# Mutating a nanobody against the acetolactate synthase small subunit

Target, a bacterial acetolactate synthase small subunit: MANHAHTVLDILVNNHPGVMAHVTGLFSRRAFNVEAILCLPVADSATSRIWLLVNEDGRLDQMLRQMRKLQDVYEVTASTEYLKVFADLTASMNTESNVLIAD

Starting nanobody: QVQLVESGGGLVQAGGSLRLSCAASGSILSAYLNGWYRQAPGKQRELVAAIPFEGSTNYADSVKGRFTISRGNAKNTVYLQMNSLSVEDTAVYYCAAERIKITKDGYTPLGYDYWGQGTQVTVSS

Backbone model:
Amino acid sequence: MANHAHTVLDILVNNHPGVMAHVTGLFSRRAFNVEAILCLPVADSATSRIWLLVNEDGRLDQMLRQMRKLQDVYEVTASTEYLKVFADLTASMNTESNVLIAD
Amino acid sequence: QVQLVESGGGLVQAGGSLRLSCAASGSILSAYLNGWYRQAPGKQRELVAAIPFEGSTNYADSVKGRFTISRGNAKNTVYLQMNSLSVEDTAVYYCAAERIKITKDGYTPLGYDYWGQGTQVTVSS
């Protein structure tokens, strides 16, 4: 029995109002569930990095093609490298609030 | 962690065919640049075939017209169909997957991140 595998979409975007809604809207319009979202600014720039935690799905390559068409999306990478970050954040959110993202 | 497992190798008569499979944990392979490499005894590992996220497949000149790389329907498997095999095709064959940076104009490979353990192909005369 295959377990649901996860991947992280690492998305470099122009940091305009509504960019998050555009990116996540692409997924919701296609009933493609996003399990978690992290969006942080790239230091000293007008860009942000969005990490989307998603289940691996046969439609992922089509989603990547659609995402690159969005005006504010510059780069997309799919990777399993960042899965531990989300696991650690989940653990932190289930414990004390003074366990911050310094780790 | 993407793990890659090759299968389908073995002993085959010259002129024969083999189909190699590379299975990954998960369906993420279609978002990667996938490749087959081979290494004969005493030689450096060389690219045999690559199938990109989008665009044309690439083949080494020595296999062009004889080998075909493809992806499976479930998108967690990559195949190498090898026809008209000759003794020179004898090698250990490795599956590899490379992350890519996808942009509006195409993609940029970031380097192969994952390799299988290899499967032996031996072509007898």

The site combined a target helix (Leu60 to Lys69), the loop before it (Glu56 to Gly58) and a strand (Tyr74 to Ser79) with its flanking loops. Numbering is sequential along each chain, not by an antibody scheme. All structures and effects on binding came from a prediction model, not from laboratory tests. Each trial began from the working design, the best one so far.

## Trial 1: Ile100→Phe

Ile100 in CDR3 only grazed target Val76 and Thr77. The mutation was predicted to make the binder far less potent. No reliable complex emerged, perhaps because the aromatic ring disturbed the loop's shape.

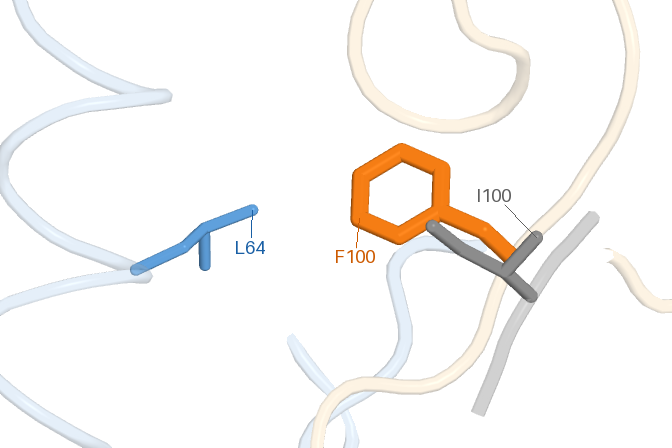
Ile100→Phe near target Leu64, with the old side chain gray, the new one orange and the target blue. Throughout, dashed lines are the polar contacts of just the one model drawn; the text follows the consensus of the predictions, so the two can differ.

## Trial 2: Pro52→Asp and Ile102→Val

Pro52 in CDR2 had no lasting target contact, while Ile102 in CDR3 lay against target Leu64, Arg68 and Val76. Estimated affinity rose, and both mutations entered the working design. Val102 lost Leu64 but kept the rest, including a backbone hydrogen bond with Val76, while Asp52 found no steady partner. Binder Phe53, Glu54 and Arg99 gained packing against target Arg68, Arg65 and Glu81, respectively. The loops may have settled better, but neither mutation could be credited alone.

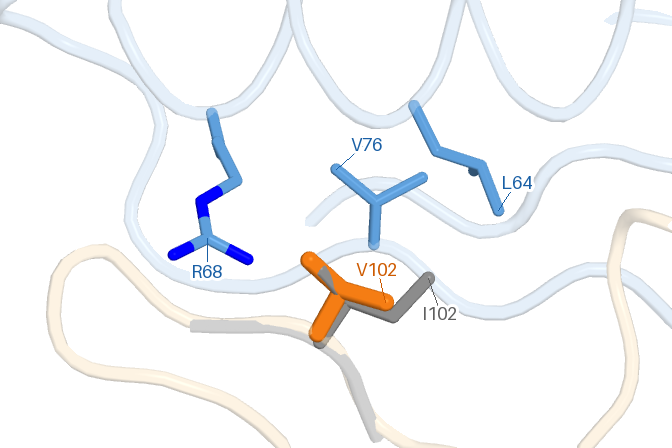
Ile102→Val with target Leu64, Arg68 and Val76.

## Trial 3: Gly106→Gln

Gly106 in CDR3 brushed target Arg68. The mutation sharply reduced predicted binding, leaving the binder's placement uncertain. The loop may have needed glycine's small size or unusual backbone angles.

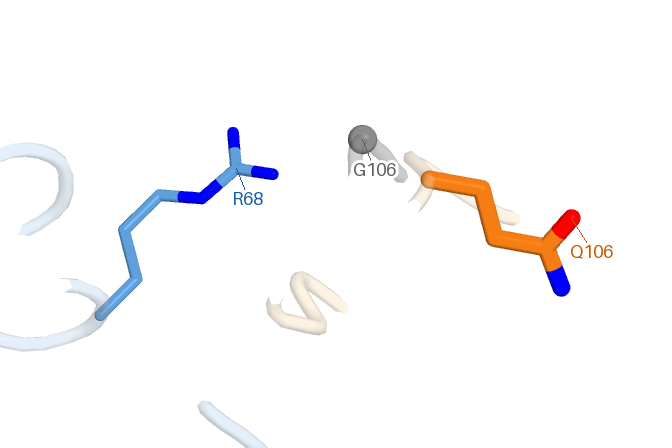
Gly106→Gln with target Arg68.

## Trial 4: Glu54→Asp

Glu54 in CDR2 rested against target Arg65. With aspartate, the complex was expected to form much less readily, and no dependable structure was obtained. The charge was unchanged, so the shorter reach toward the target's arginines may have mattered.

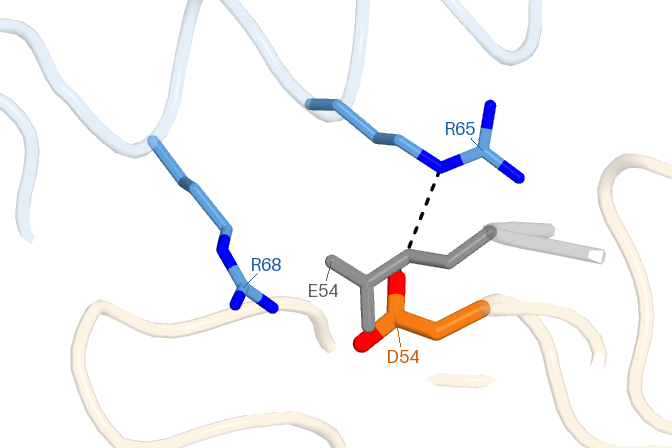
Glu54→Asp with target Arg65 and Arg68.

## Trial 5: Gly26→Lys and Ser30→Lys

In CDR1, Gly26 skimmed target Ala5 and Glu56, and Ser30 sat against target Asp61. With both lysines, the modelled complex was far less stable and had no well-defined arrangement. Their bulk may have outweighed any attraction to these acidic residues, though either mutation could have been responsible.

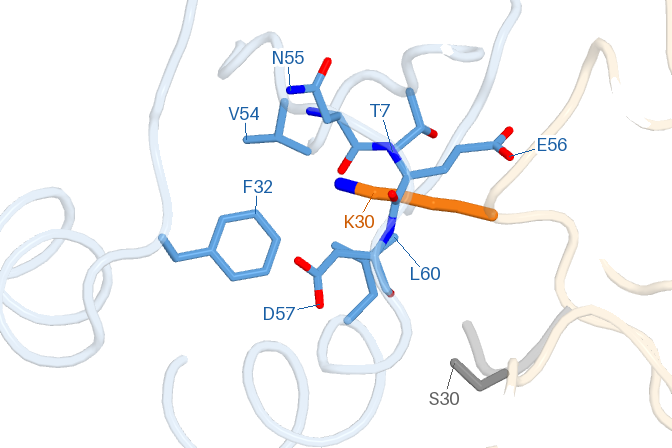
Ser30→Lys overlaid on the earlier design's pose, near target residues including Glu56, Asp57 and Leu60.

## Trial 6: Gly26→Asn

Gly26, in light contact with target Ala5 and Glu56, was next mutated alone. Predicted potency stayed about the same, and the working design kept glycine. Asn26 leaned on target Glu56, but binder Ile28 and Lys75 lost hydrogen bonds to target Glu56 and Gly58, respectively. Gains and losses may have cancelled.

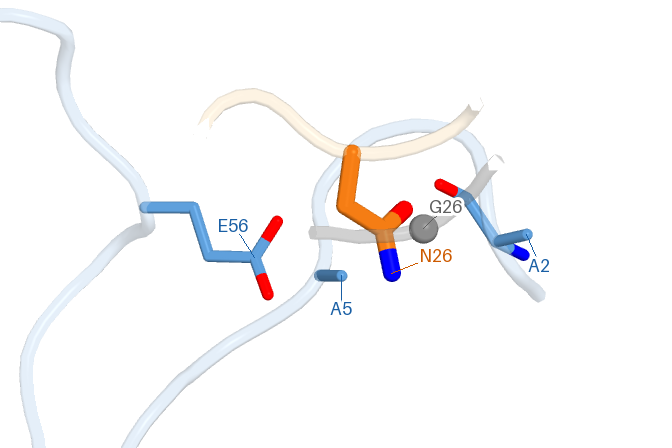
Gly26→Asn with target Ala2, Ala5 and Glu56.

## Trial 7: Ile28→Arg

Ile28 in CDR1 lay against target Glu56 and Asp57, with a backbone hydrogen bond to Glu56. Estimated affinity fell far below that of the working design, and the binder could not be placed reliably. Despite the acidic neighbours, compact hydrophobic packing apparently mattered more than an opposite charge.

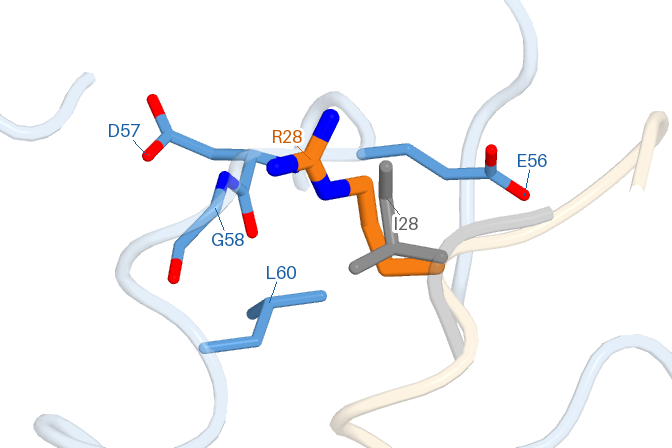
Ile28→Arg overlaid on the earlier design's pose, with target Glu56, Asp57, Gly58 and Leu60.

## Trial 8: Arg99→Pro

Arg99 in CDR3 hydrogen-bonded to target Ser79 and formed a salt bridge with target Glu81. Proline reduced computed binding. It held no steady target contact, and several CDR1 and CDR2 contacts disappeared, although binder Glu54 gained a salt bridge with target Arg65. Losing arginine's long polar side chain probably contributed.

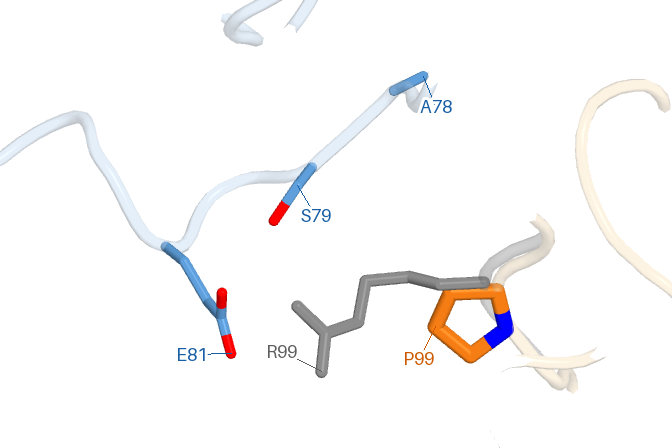
Arg99→Pro with target Ala78, Ser79 and Glu81.

## Trial 9: Ser30→Asp

Ser30 sat against target Asp61. After this mutation, the complex was predicted to form far less readily. Its geometry was unresolved, but repulsion between neighbouring carboxylates was a plausible cause.

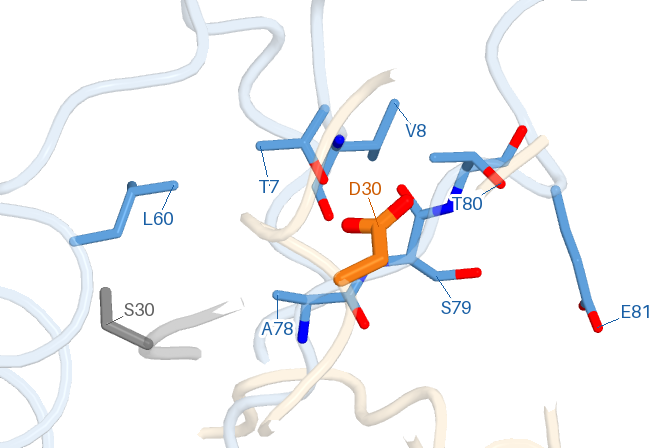
Ser30→Asp overlaid on the earlier design's pose, near target residues including Leu60, Ala78 and Glu81.

## Trial 10: Ala31→Val

Ala31 in CDR1 scarcely reached target Leu60, Leu64 and Ala78. With valine, the modelled complex was much more stable, and the mutation joined the working design. Val31 nestled against all three, its extra methyl groups probably filling a hydrophobic gap between helix and strand. Binder Ser30 and Tyr114 gained hydrogen bonds to target Asp61 and Glu81, respectively, while binder Arg99 let go of Glu81.

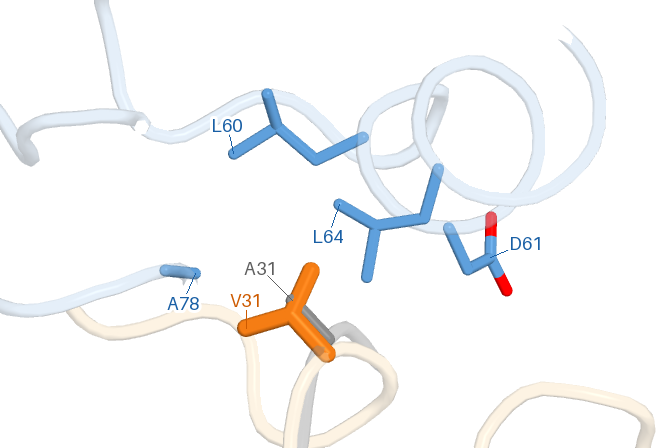
Ala31→Val with target Leu60, Asp61, Leu64 and Ala78.

## Trial 11: Ile100→Thr

Ile100 now made a backbone hydrogen bond to target Thr77. Threonine was predicted to make the binder less potent. That bond survived, but binder Lys104 lost its bond to the backbone of target Arg68. Threonine, similarly branched but smaller and polar, may have supported CDR3 less well.

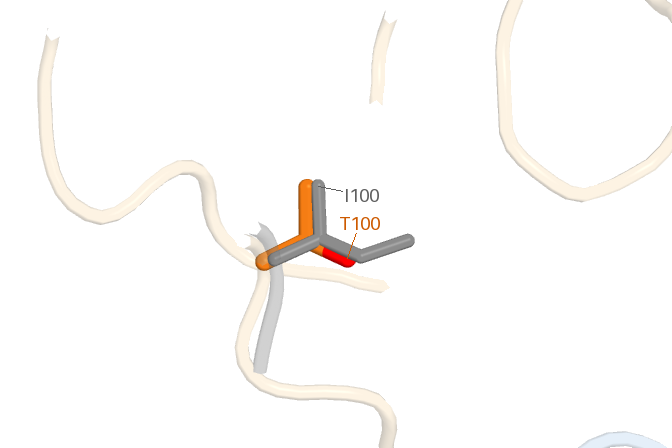
Ile100→Thr, with no target residue close enough to draw.

## Trial 12: Tyr32→Leu

Tyr32 in CDR1 made only glancing contact with target Ala78 and Thr80. The variant's estimated affinity was far lower, with no trustworthy binding geometry. Such light contacts did not explain the loss, though the ring may have braced the binder's own loops.

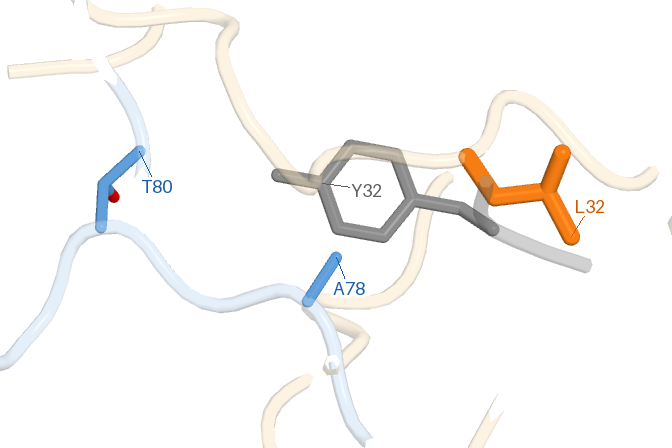
Tyr32→Leu overlaid on the earlier design's pose, with target Ala78 and Thr80.

## Trial 13: Ile100→Gln

Ile100, bonded through its backbone to target Thr77, was changed to glutamine. This greatly reduced predicted binding. Gln100 merely grazed target Val76 and Thr77, and binder Lys104 and Tyr114 lost hydrogen bonds to target Val73 and Glu81, respectively. Together with phenylalanine and threonine, this suggested that isoleucine's hydrophobicity and branching near the backbone helped shape CDR3.

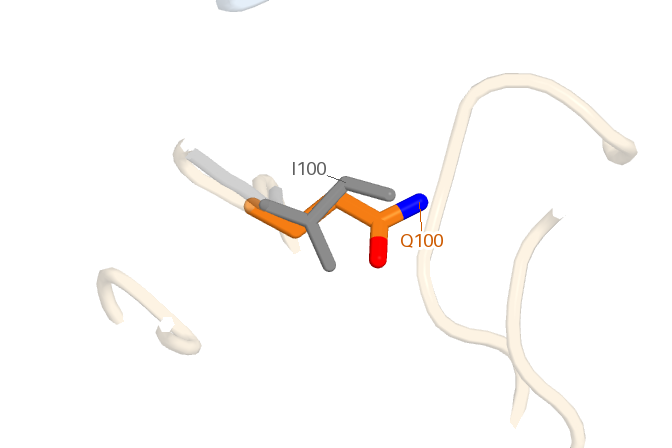
Ile100→Gln, with no target residue near enough to show.

## Trial 14: Gly26→His

Gly26 still lightly touched target Ala5 and Glu56. With histidine, the complex was expected to form less readily. His26 made no firmer contact. Binder Lys75 lost packing against target Asp61, and target Glu81 traded its hydrogen bond with binder Tyr114 for a salt bridge with binder Arg99. The ring, bulkier than the tolerated asparagine, may have shifted the binder.

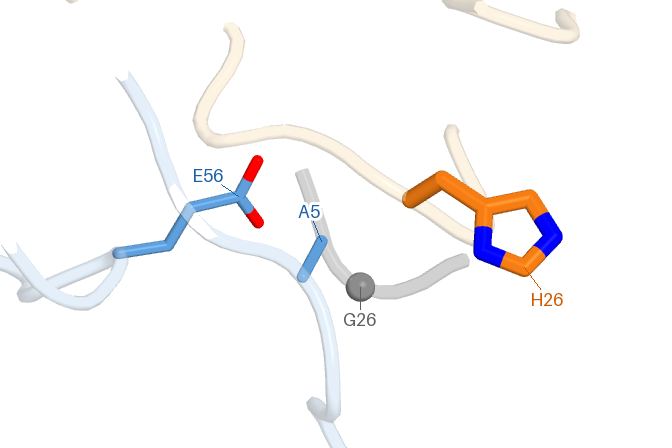
Gly26→His with target Ala5 and Glu56.

## Trial 15: Ile100→Val and Thr103→Ala

Ile100 and Thr103 in CDR3 made backbone hydrogen bonds to target Thr77 and Arg68, respectively. With both mutations, the computed complex was far less stable and its arrangement uncertain. Trimming these side chains may have loosened the loop, but their effects could not be separated.

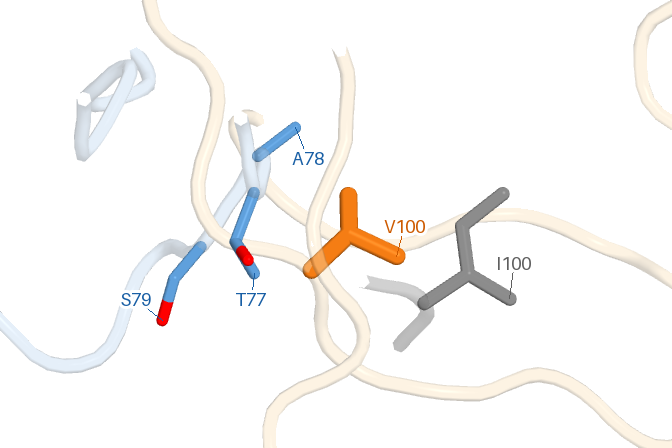
Ile100→Val overlaid on the earlier design's pose, with target Thr77, Ala78 and Ser79.

## Trial 16: Ile28→Asn and Glu54→Asp

Ile28 contacted target Glu56 and Asp57, while Glu54 lay against target Arg65 and formed a salt bridge with target Arg68. The pair was predicted to make the binder far less potent, and no credible complex resulted. Glu54→Asp had been very damaging alone and may have sufficed here, leaving the effect of Asn28 unknown.

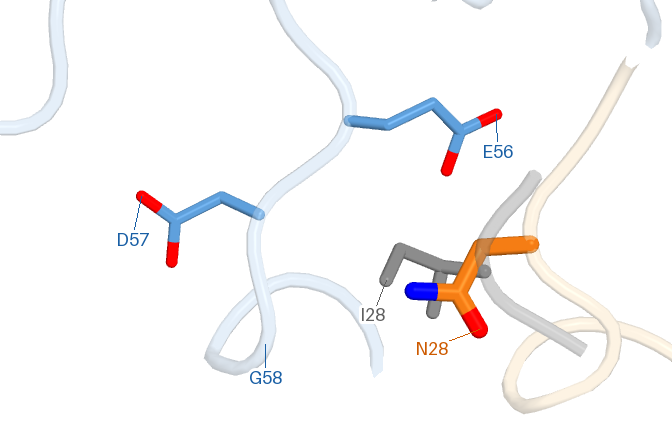
Ile28→Asn with target Glu56, Asp57 and Gly58.

## The resulting design

The best design came from trial 10. It carried Ala31→Val, Pro52→Asp and Ile102→Val, and was predicted to bind far better than the starting nanobody, with a confidently modelled interface.

Final sequence: QVQLVESGGGLVQAGGSLRLSCAASGSILSVYLNGWYRQAPGKQRELVAAIDFEGSTNYADSVKGRFTISRGNAKNTVYLQMNSLSVEDTAVYYCAAERIKVTKDGYTPLGYDYWGQGTQVTVSS

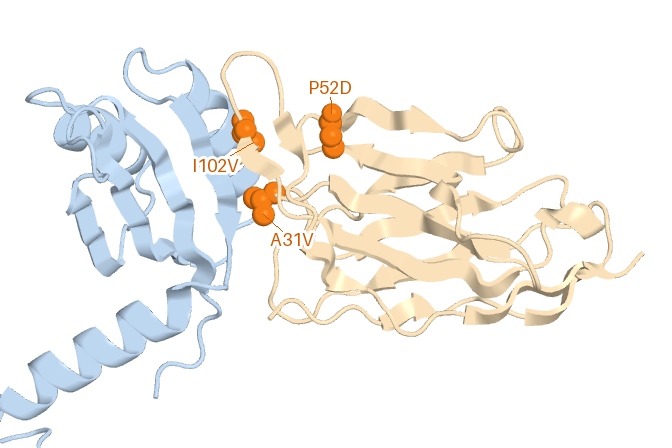
The whole final complex, with the target pale blue, the binder pale orange and the side chains that differ from the start as orange spheres.

## What this target wants from a binder

In CDR1, the predictions favored valine at 31 against the target's Leu60, Leu64 and Ala78, alongside hydrophobic Ile28, small polar Ser30 and aromatic Tyr32. Along the target helix, binder Phe53 provided aromatic packing and the long acidic Glu54 reached target Arg65 and Arg68, while framework Lys75 paired with target Asp61.

In CDR3, they favored branched hydrophobic residues at 100 and 102, whose backbones bonded to the target strand. Binder Arg99 and Lys101 added polar contacts to target Ser79 and Glu75, and binder Tyr114 to target Glu81. Binder Thr103, Lys104 and Gly106 held the region around target Arg68.

The predictions argued against shortening binder Glu54, placing arginine at 28, aspartate at 30 or proline at 99, and adding much bulk at 26. They also favored keeping Tyr32, Ile100 and Gly106, where even light contact with the target did not make a residue safe to replace.